# Design review: an antibody Fv against an HTH cro/C1-type protein

The target is an HTH cro/C1-type domain-containing protein from Pseudomonadota, and its sequence here may represent a single domain.

Target sequence: MSEHKATRNKDRCPSHPGAVIADILDDIDISKTEIASRLDLSRQHLYDLLAGRKPLSPQAAVKVAKALGGSPESWLRMQAAYDAWHATREVDVSHIRPIKAA

Starting Fv: VH: QVQLQQSGPRLVRPSQTLSLTCAISGDSITSGLIAWSWIRQSPSRGLEWLGRTFPKYVGINDYAVSVKSRITVNPDTSRNQFTLQLNSVTPEDTALYYCAREEFSFKKGSVTGFDYWGQGTLVTVSS VL: QSALTQPASVSGSPGQSITISCTGTSSDVDRFDYINWYQQHPDKAPKVLLYEVSKRPSGVSSRFSGSKSGNTASLTISGLQAEDQADYHCSSSSLFDPPVFGGGTKLTVL

Modelled complex:
């Protein structure tokens, strides 16, 4: 195998959007209590999001995009990648067969 | 200060893999809200962003759609450098290749965008 | 294909002011301050000239200024000098979306 194909680190779990938000908030000199208020989230919900314990919902993605930038679509794309990586590894599909056309 | 030094071959044959390296001095590849990108330039396409690595993150819009199937950008934190691998090159991949740092800091007063660039490597793809 | 539209060329005489436009989408230009400007002399790498629409890095002359209106960002160079003859690129970049570049503008100083 001397000629190289570009390879991705596909075994790594995609980053949860909460990890990115946490790093952005670390740059900002505003308390997490105030950030939760500005995002219209409870403090517990914000901490769960930052820790990756809860998904970024479409409603929260709109609020985060307004406050921190990006688009709701970009934020939700990150969440979907994270969820798909986990679901692919957690859901048993051994009994499901391809459905062929014609 | 921060410097990006490129290395790699200048001539690559069609169907082979183009590999370039960007060594970083004066900064750490693992710095905060920073991505490390490859950008190429040709008369016909101008500046074209190809892809990036975020050392802290996985899978955040890493590659341009036009090259997504052929490209990998990898960090090497132990050597403080990052690489480009572009598979299956054609003469259309002939270009001047740059590495660049992309700063996203939310800190007051920080410069954002592509604030440091490598010296450029002209890569010709021909037989 | 560029998501940001720049004029292909602009010219001016020493001492004059010129403006280079960069037109894109609302998300690239209007909603946020994502537009950066780069100056590129022949055979040199691009160098950040302005960031976040109008902010100047240390060491960049106050002759360079930036602004935006709607979906168009503008770079203005006052007191044009021979050394300003270069290519100028705009970009829109954020943490969340792939960066895009304009097609570039060649500035000729007559």
């Amino acid at each position: 195998m001397s000629e190289h194909k570009a390879t991705r680190n596909k075994d790594r779990c995609p980053s949860h959007p909460g990890a990115v938000i946490a790093d952005i908030l670390d740059d900002i000199d505003i308390s997490k209590t105030e950030i939760a208020s500005r995002l219209d989230l409870s403090r517990q919900h914000l901490y769960d999001l930052l820790a990756g314990r809860k998904p970024l919902s479409p409603q929260a993605a709109v609020k985060v995009a307004k406050a921190l930038g990006g688009s709701p679509e970009s934020w939700l794309r990150m969440q979907a990648a994270y969820d798909a990586w986990h679901a692919t590894r957690e859901v048993d599909v051994s009994h499901i067969r391809p459905i062929k056309a014609a | 200060q921060v410097q990006l030094q490129q290395s790699g071959p200048r001539l690559v044959r069609p169907s082979q893999t183009l590999s370039l390296t960007c060594a970083i001095s004066g900064d750490s590849i693992t710095s905060g809200l920073i991505a490390w990108s490859w950008i190429r330039q040709s008369p016909s396409r101008g500046l074209e962003w190809l892809g990036r690595t975020f050392p802290k993150y996985v899978g955040i819009n890493d590659y341009a759609v036009s090259v997504k199937s052929r490209i990998t950008v990898n960090p090497d934190t132990s050597r403080n450098q990052f690489t480009l691998q572009l598979n299956s090159v054609t003469p259309e991949d002939t270009a001047l290749y740059y590495c660049a740092r992309e700063e996203f800091s939310f800190k007051k007063g920080s410069v954002t965008g592509f604030d440091y660039w490598g010296q450029g490597t002209l890569v010709t793809v021909s037989s | 294909q560029s998501a940001l539209t720049q004029p292909a060329s602009v010219s001016g005489s020493p001492g004059q002011s010129i403006t280079i436009s960069c037109t894109g989408t609302s998300s690239d230009v209007d909603r946020f301050d994502y537009i950066n400007w780069y100056q590129q002399h022949p055979d040199k790498a691009p160098k950040v000239l302005l960031y976040e629409v109008s902010k100047r890095p240390s060491g960049v002359s106050s002759r360079f200024s930036g602004s935006k209106s709607g979906n168009t960002a503008s770079l203005t160079i006052s007191g044009l000098q021979a050394e300003d003859q270069a290519d100028y690129h705009c970009s829109s970049s954020s943490l969340f979306d792939p960066p895009v570049f304009g097609g570039g503008t060649k500035l000729t100083v007559l």

The site combines helical surface, including acidic D23 and D27 and nonpolar V20, I24, W75 and M78, with loops at R12–S15 and G69–S71. Binder residues are labelled heavy or light and numbered sequentially along each chain, without an antibody numbering scheme. Every structure and binding effect described here is computed, not measured. Each step is compared with the reference, the best design so far.

## 1. Heavy K107D

Heavy K107, in CDR-H3, rests against target D27. Reversing its charge leaves the score about level, and the reference stays. The aspartate only grazes D27, while light F96 gains a backbone hydrogen bond to target S74. The lysine's positive charge apparently contributes little.

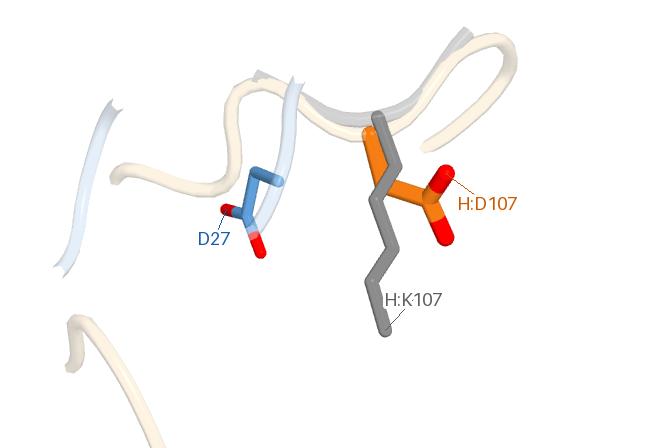
Heavy K107D beside target D27, with the old side chain gray, the new one orange and the target blue. Dashes in these pictures mark polar contacts in a single prediction; the discussion ignores those that don't recur across predictions.

## 2. Heavy S105L/T112Y

Both positions lie in CDR-H3, where heavy S105 brushes target D27 and heavy T112 has no lasting target contact. The pair is superior by the score and enters the reference.

Neither new side chain touches the target consistently. The pose shifts, removing the packing of heavy F106 against target I28 and of heavy K107 against D27. These contacts do not explain the gain, and neither substitution can be credited alone.

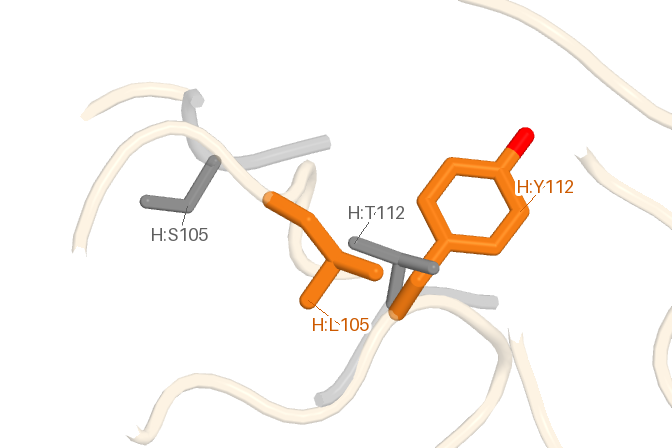
Heavy S105L/T112Y, with the old binder laid onto the new pose.

## 3. Light F96L

In the reference, light F96 of CDR-L3 lies against target V20, W75 and M78. Leucine is expected to enhance affinity and is carried forward.

It sits against target S74 and W75. Heavy F106 and K107 recover the packing lost in step 2, and light L95 meets target I24. A smaller nonpolar side chain may let the surrounding loops settle more closely.

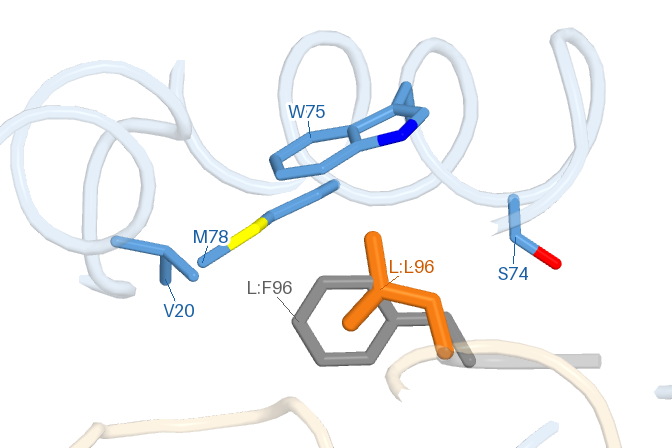
Light F96L with target V20, S74, W75 and M78.

## 4. Heavy I60V

This substitution shortens heavy I60, a CDR-H2 residue that leans on target M78. Predicted affinity is essentially unchanged, so isoleucine stays. Valine scarcely reaches M78, and light D97 stops packing against target S71. Close contact with M78 seems to matter little at this position.

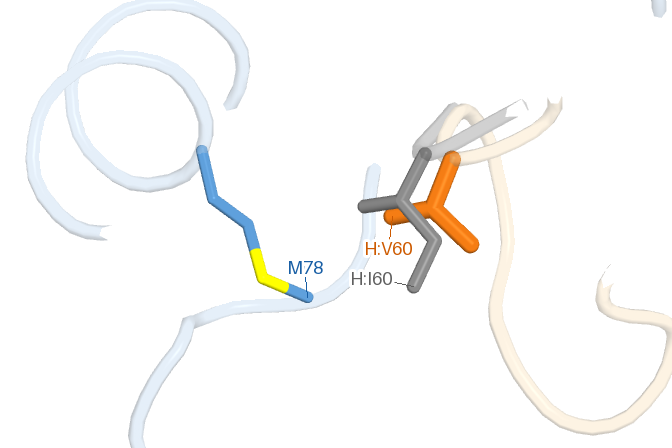
Heavy I60V beside target M78.

## 5. Heavy P55S

Heavy P55 sits in CDR-H2 without a persistent target contact. The serine variant is inferior by the score and is set aside.

Serine also stays clear of the target, but the pose moves: light L96 reaches target M78, and light D97 loses its packing against S71. Proline's restricted backbone may help shape the loop for the neighbouring residues that do make contact.

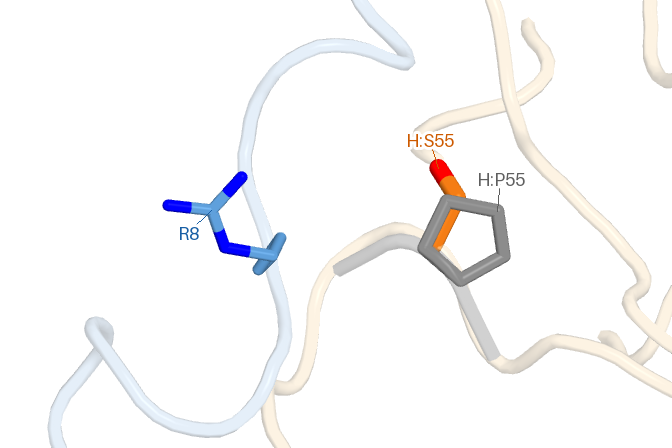
Heavy P55S with target R8.

## 6. Heavy V58P/Y112V

Heavy V58, in CDR-H2, lies along target R12, C13 and P14 and hydrogen-bonds through its backbone to S15. Heavy Y112, in CDR-H3, has no stable contact. Together the substitutions are expected to reduce affinity sharply, and neither is kept.

Proline retains the S15 bonds but packs only against R12, while heavy V112 remains off the target. In the altered pose, heavy L33 also leaves target D23. Poorer coverage of the target loop is a plausible cause, though the two substitutions cannot be separated.

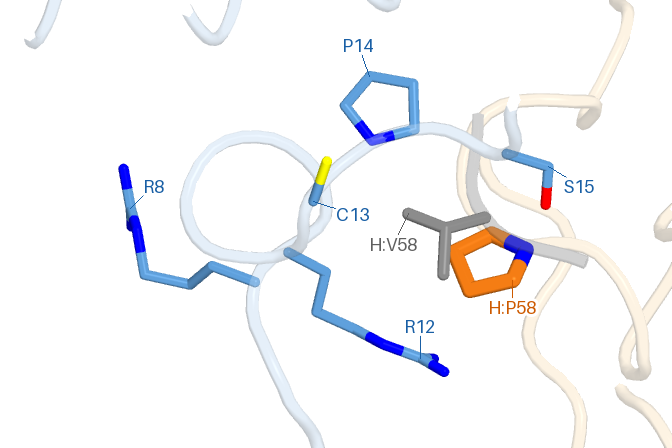
Heavy V58P with target R8, R12, C13, P14 and S15.

## 7. Light L96Y

Tyrosine replaces light L96, which contacts target S74 and W75. By the score, the result is far inferior, and leucine remains. The ring lies against W75 and M78 instead, and the pose changes. Taken with step 3, this suggests that the surface around W75 accommodates leucine more readily than a bulky aromatic ring.

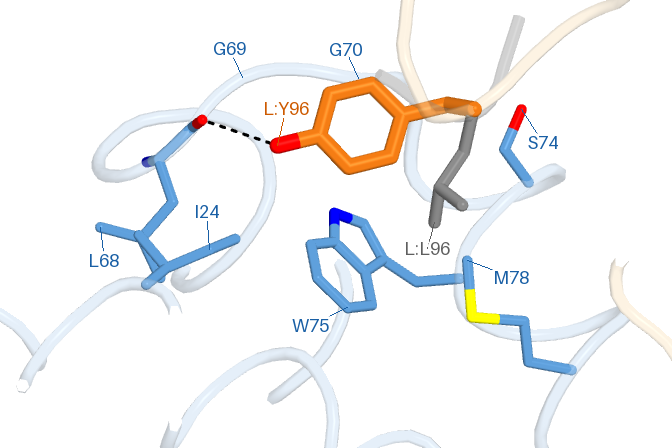
Light L96Y among target residues including S74, W75 and M78.

## 8. Light D97F

Light D97, in CDR-L3, nestles against target G70 and S71 and hydrogen-bonds to the S71 backbone and the S71 and S74 side chains. Phenylalanine is expected to reduce affinity greatly and is dropped.

Only packing against S71 survives. A carboxylate can accept hydrogen bonds from serine hydroxyls and backbone amides, which a phenyl ring cannot replace, and this probably accounts for the loss.

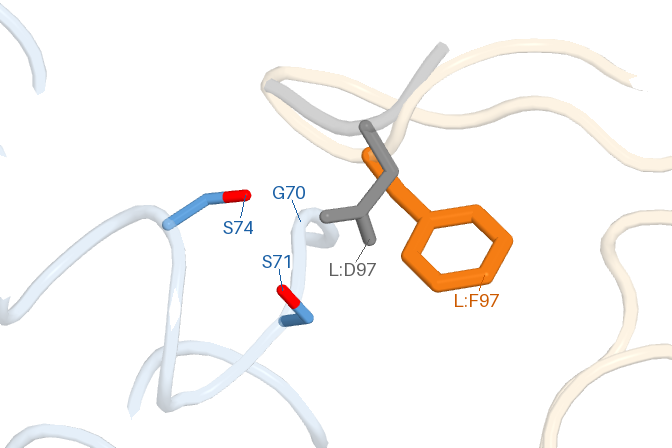
Light D97F with target G70, S71 and S74.

## 9. Heavy Y57F

Heavy Y57, in CDR-H2, touches target S15 and V20 and hydrogen-bonds to D23. Removing its hydroxyl gives a design inferior by the score, so the reference holds.

The pose shifts, and phenylalanine contacts target S15, A19, V20 and D23 without the hydrogen bond. Broader packing apparently fails to compensate for losing a donor to the D23 carboxylate.

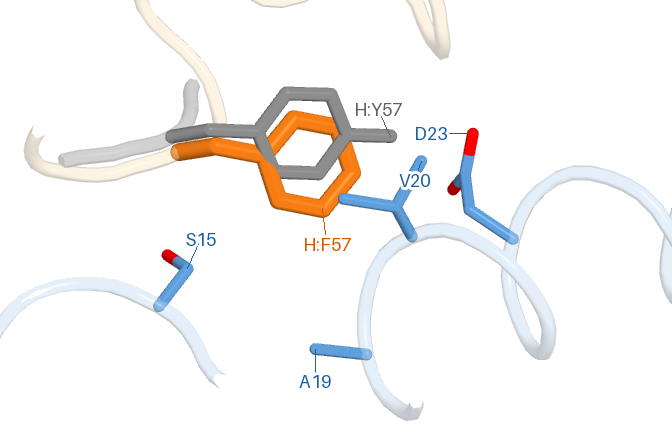
Heavy Y57F with target S15, A19, V20 and D23.

## 10. Heavy I60P/light D97Y

Heavy I60 contacts target M78, while light D97 packs against target G70 and S71 and bonds to S71 and S74. The double substitution is far inferior by the score and is discarded.

The complex cannot be modelled with confidence, so its contacts are unknown. Losing the aspartate is a likely contributor given step 8, and proline may also distort CDR-H2.

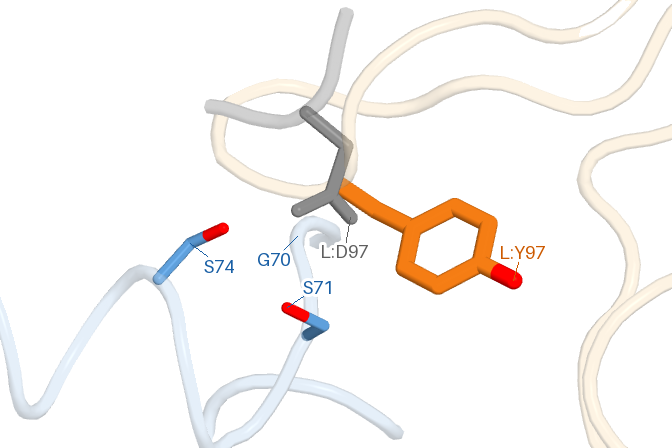
Light D97Y with target G70, S71 and S74.

## 11. Heavy G32P

Heavy G32, in CDR-H1, makes no sustained contact with the target. Proline here is expected to enhance affinity, and this design becomes the reference.

Its ring rests against target D23. Light L95 loses its contact with target I24, and light D97 loses its packing against G70 and S71 but keeps its hydrogen bonds. The benefit may come from the added contact, a stiffer loop, or both.

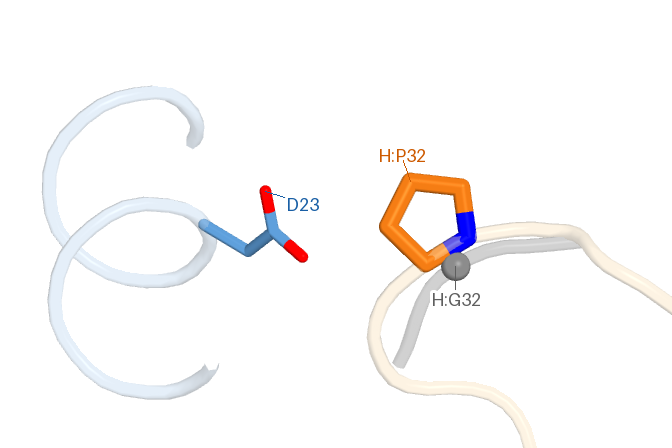
Heavy G32P beside target D23.

## 12. Heavy V58M/light L95S

Heavy V58 follows the target's R12–S15 loop, and light L95, in CDR-L3, now touches target W75. This pair is expected to reduce affinity substantially and is not adopted.

Methionine keeps the S15 bonds but loses C13, and serine has no regular target contact. The binder repositions, gaining a salt bridge from light R31 to target E73, while light D97 loses its bonds to S74 and the S71 backbone. Either substitution could be responsible, perhaps by disturbing this polar attachment.

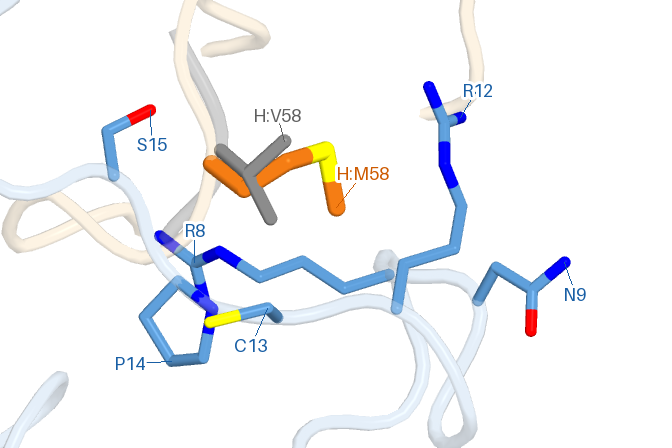
Heavy V58M with target residues including R12, C13, P14 and S15.

## 13. Heavy Y57F

The substitution from step 9 recurs with heavy P32 present. Here heavy Y57 lies against target V20 and D23 and hydrogen-bonds to D23. The variant is far inferior by the score, and tyrosine stays.

Phenylalanine again spreads across target S15, A19, V20 and D23 without the bond, and the shifted pose separates heavy P32 from D23. The hydroxyl may help hold the arrangement that proline benefits from, which would explain the larger penalty.

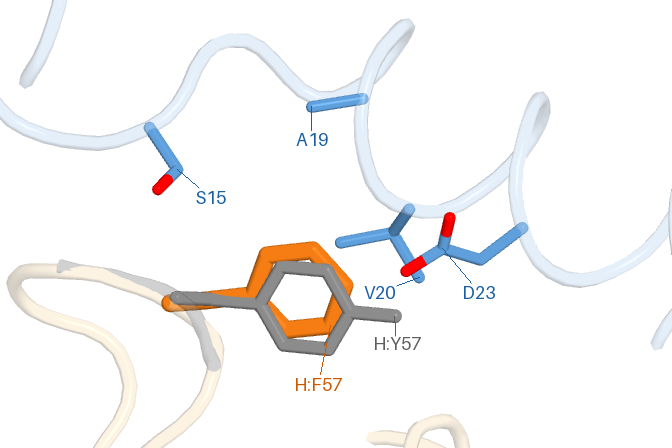
Heavy Y57F near target S15, A19, V20 and D23.

## 14. Heavy L33R/light L95K

Positive charges replace heavy L33 of CDR-H1, which contacts target D23 and I24, and light L95, which contacts target W75. A large reduction in affinity is expected, so both leucines remain.

Arginine forms a salt bridge with target D27, and lysine lies against I24. As the pose moves, heavy P32 and Y57 lose their packing against D23, and heavy F106 leaves I24. The salt bridge seems unable to offset the disrupted packing, though neither substitution is tested alone.

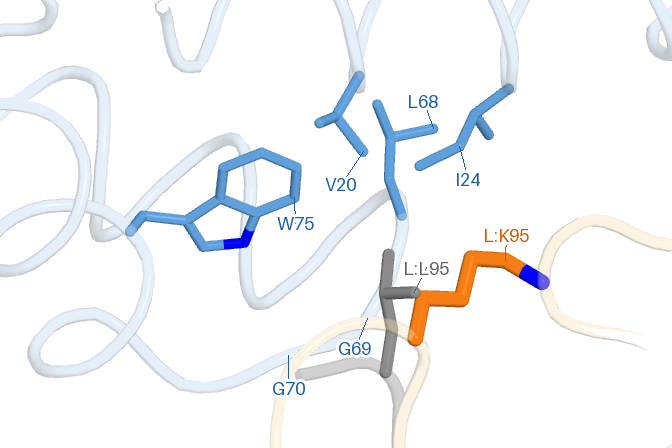
Light L95K among target residues including V20, I24 and W75.

## 15. Heavy Y57F/L105Y

Heavy Y57 contacts target V20 and bonds to D23, while heavy L105 rests against target D27 in the current reference. The combination is markedly inferior by the score and is left out.

Heavy Y105 reaches target I24 and L68 and bonds to the L68 backbone, and light Y34 engages target G70 in a shifted pose. However, heavy F57 lacks the D23 bond, and heavy P32 again loses D23. Step 13 suggests that Y57F suffices for the decline, leaving the effect of L105Y uncertain.

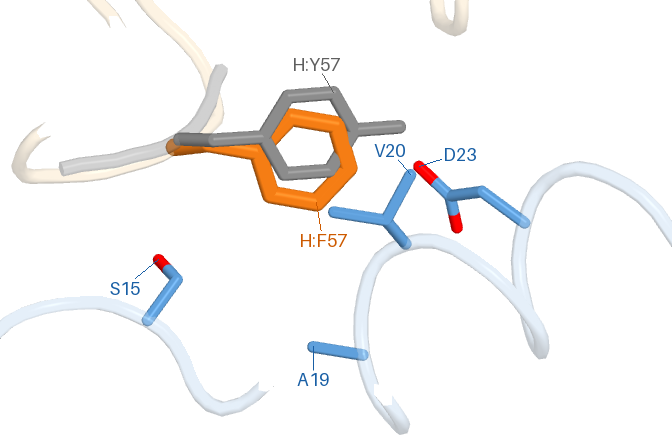
Heavy Y57F alongside target S15, A19, V20 and D23.

## The resulting design

The best design carries heavy G32P/S105L/T112Y and light F96L. It is far superior to the start by the score, and its interface is predicted with confidence.

Final Fv: VH: QVQLQQSGPRLVRPSQTLSLTCAISGDSITSPLIAWSWIRQSPSRGLEWLGRTFPKYVGINDYAVSVKSRITVNPDTSRNQFTLQLNSVTPEDTALYYCAREEFLFKKGSVYGFDYWGQGTLVTVSS VL: QSALTQPASVSGSPGQSITISCTGTSSDVDRFDYINWYQQHPDKAPKVLLYEVSKRPSGVSSRFSGSKSGNTASLTISGLQAEDQADYHCSSSSLLDPPVFGGGTKLTVL

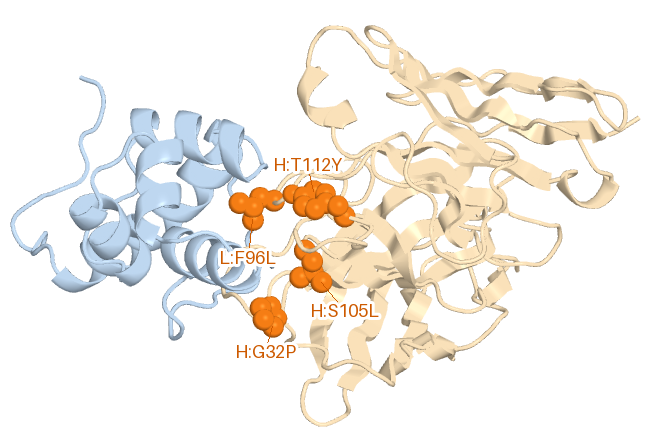
The final complex, with the target pale blue, the binder pale orange and side chains that differ from the start as orange spheres.

## What this target wants from a binder

The predictions favor specific hydrogen-bonding partners: tyrosine at heavy 57 for target D23, and aspartate at light 97 for target S71 and S74. Single substitutions support both. Around D23, they also favor proline at heavy 32, alongside the retained heavy K56 salt bridge.

For packing, they favor leucine over an aromatic ring at light 96, beside target W75. Heavy L33, heavy V58 and light L95 also appear to suit their nonpolar contacts, although that evidence comes from paired substitutions. Heavy F106 covers target I24, I28 and L68 but is never varied. Heavy P55 seems worth keeping for loop shape, and heavy L105 and Y112 are supported as a pair. Heavy 60 tolerates valine, and heavy 107 tolerates aspartate.

The predictions argue against trading the key hydrogen bonds for extra packing, placing a ring at light 96, or introducing positive charges at heavy 33 and light 95 together.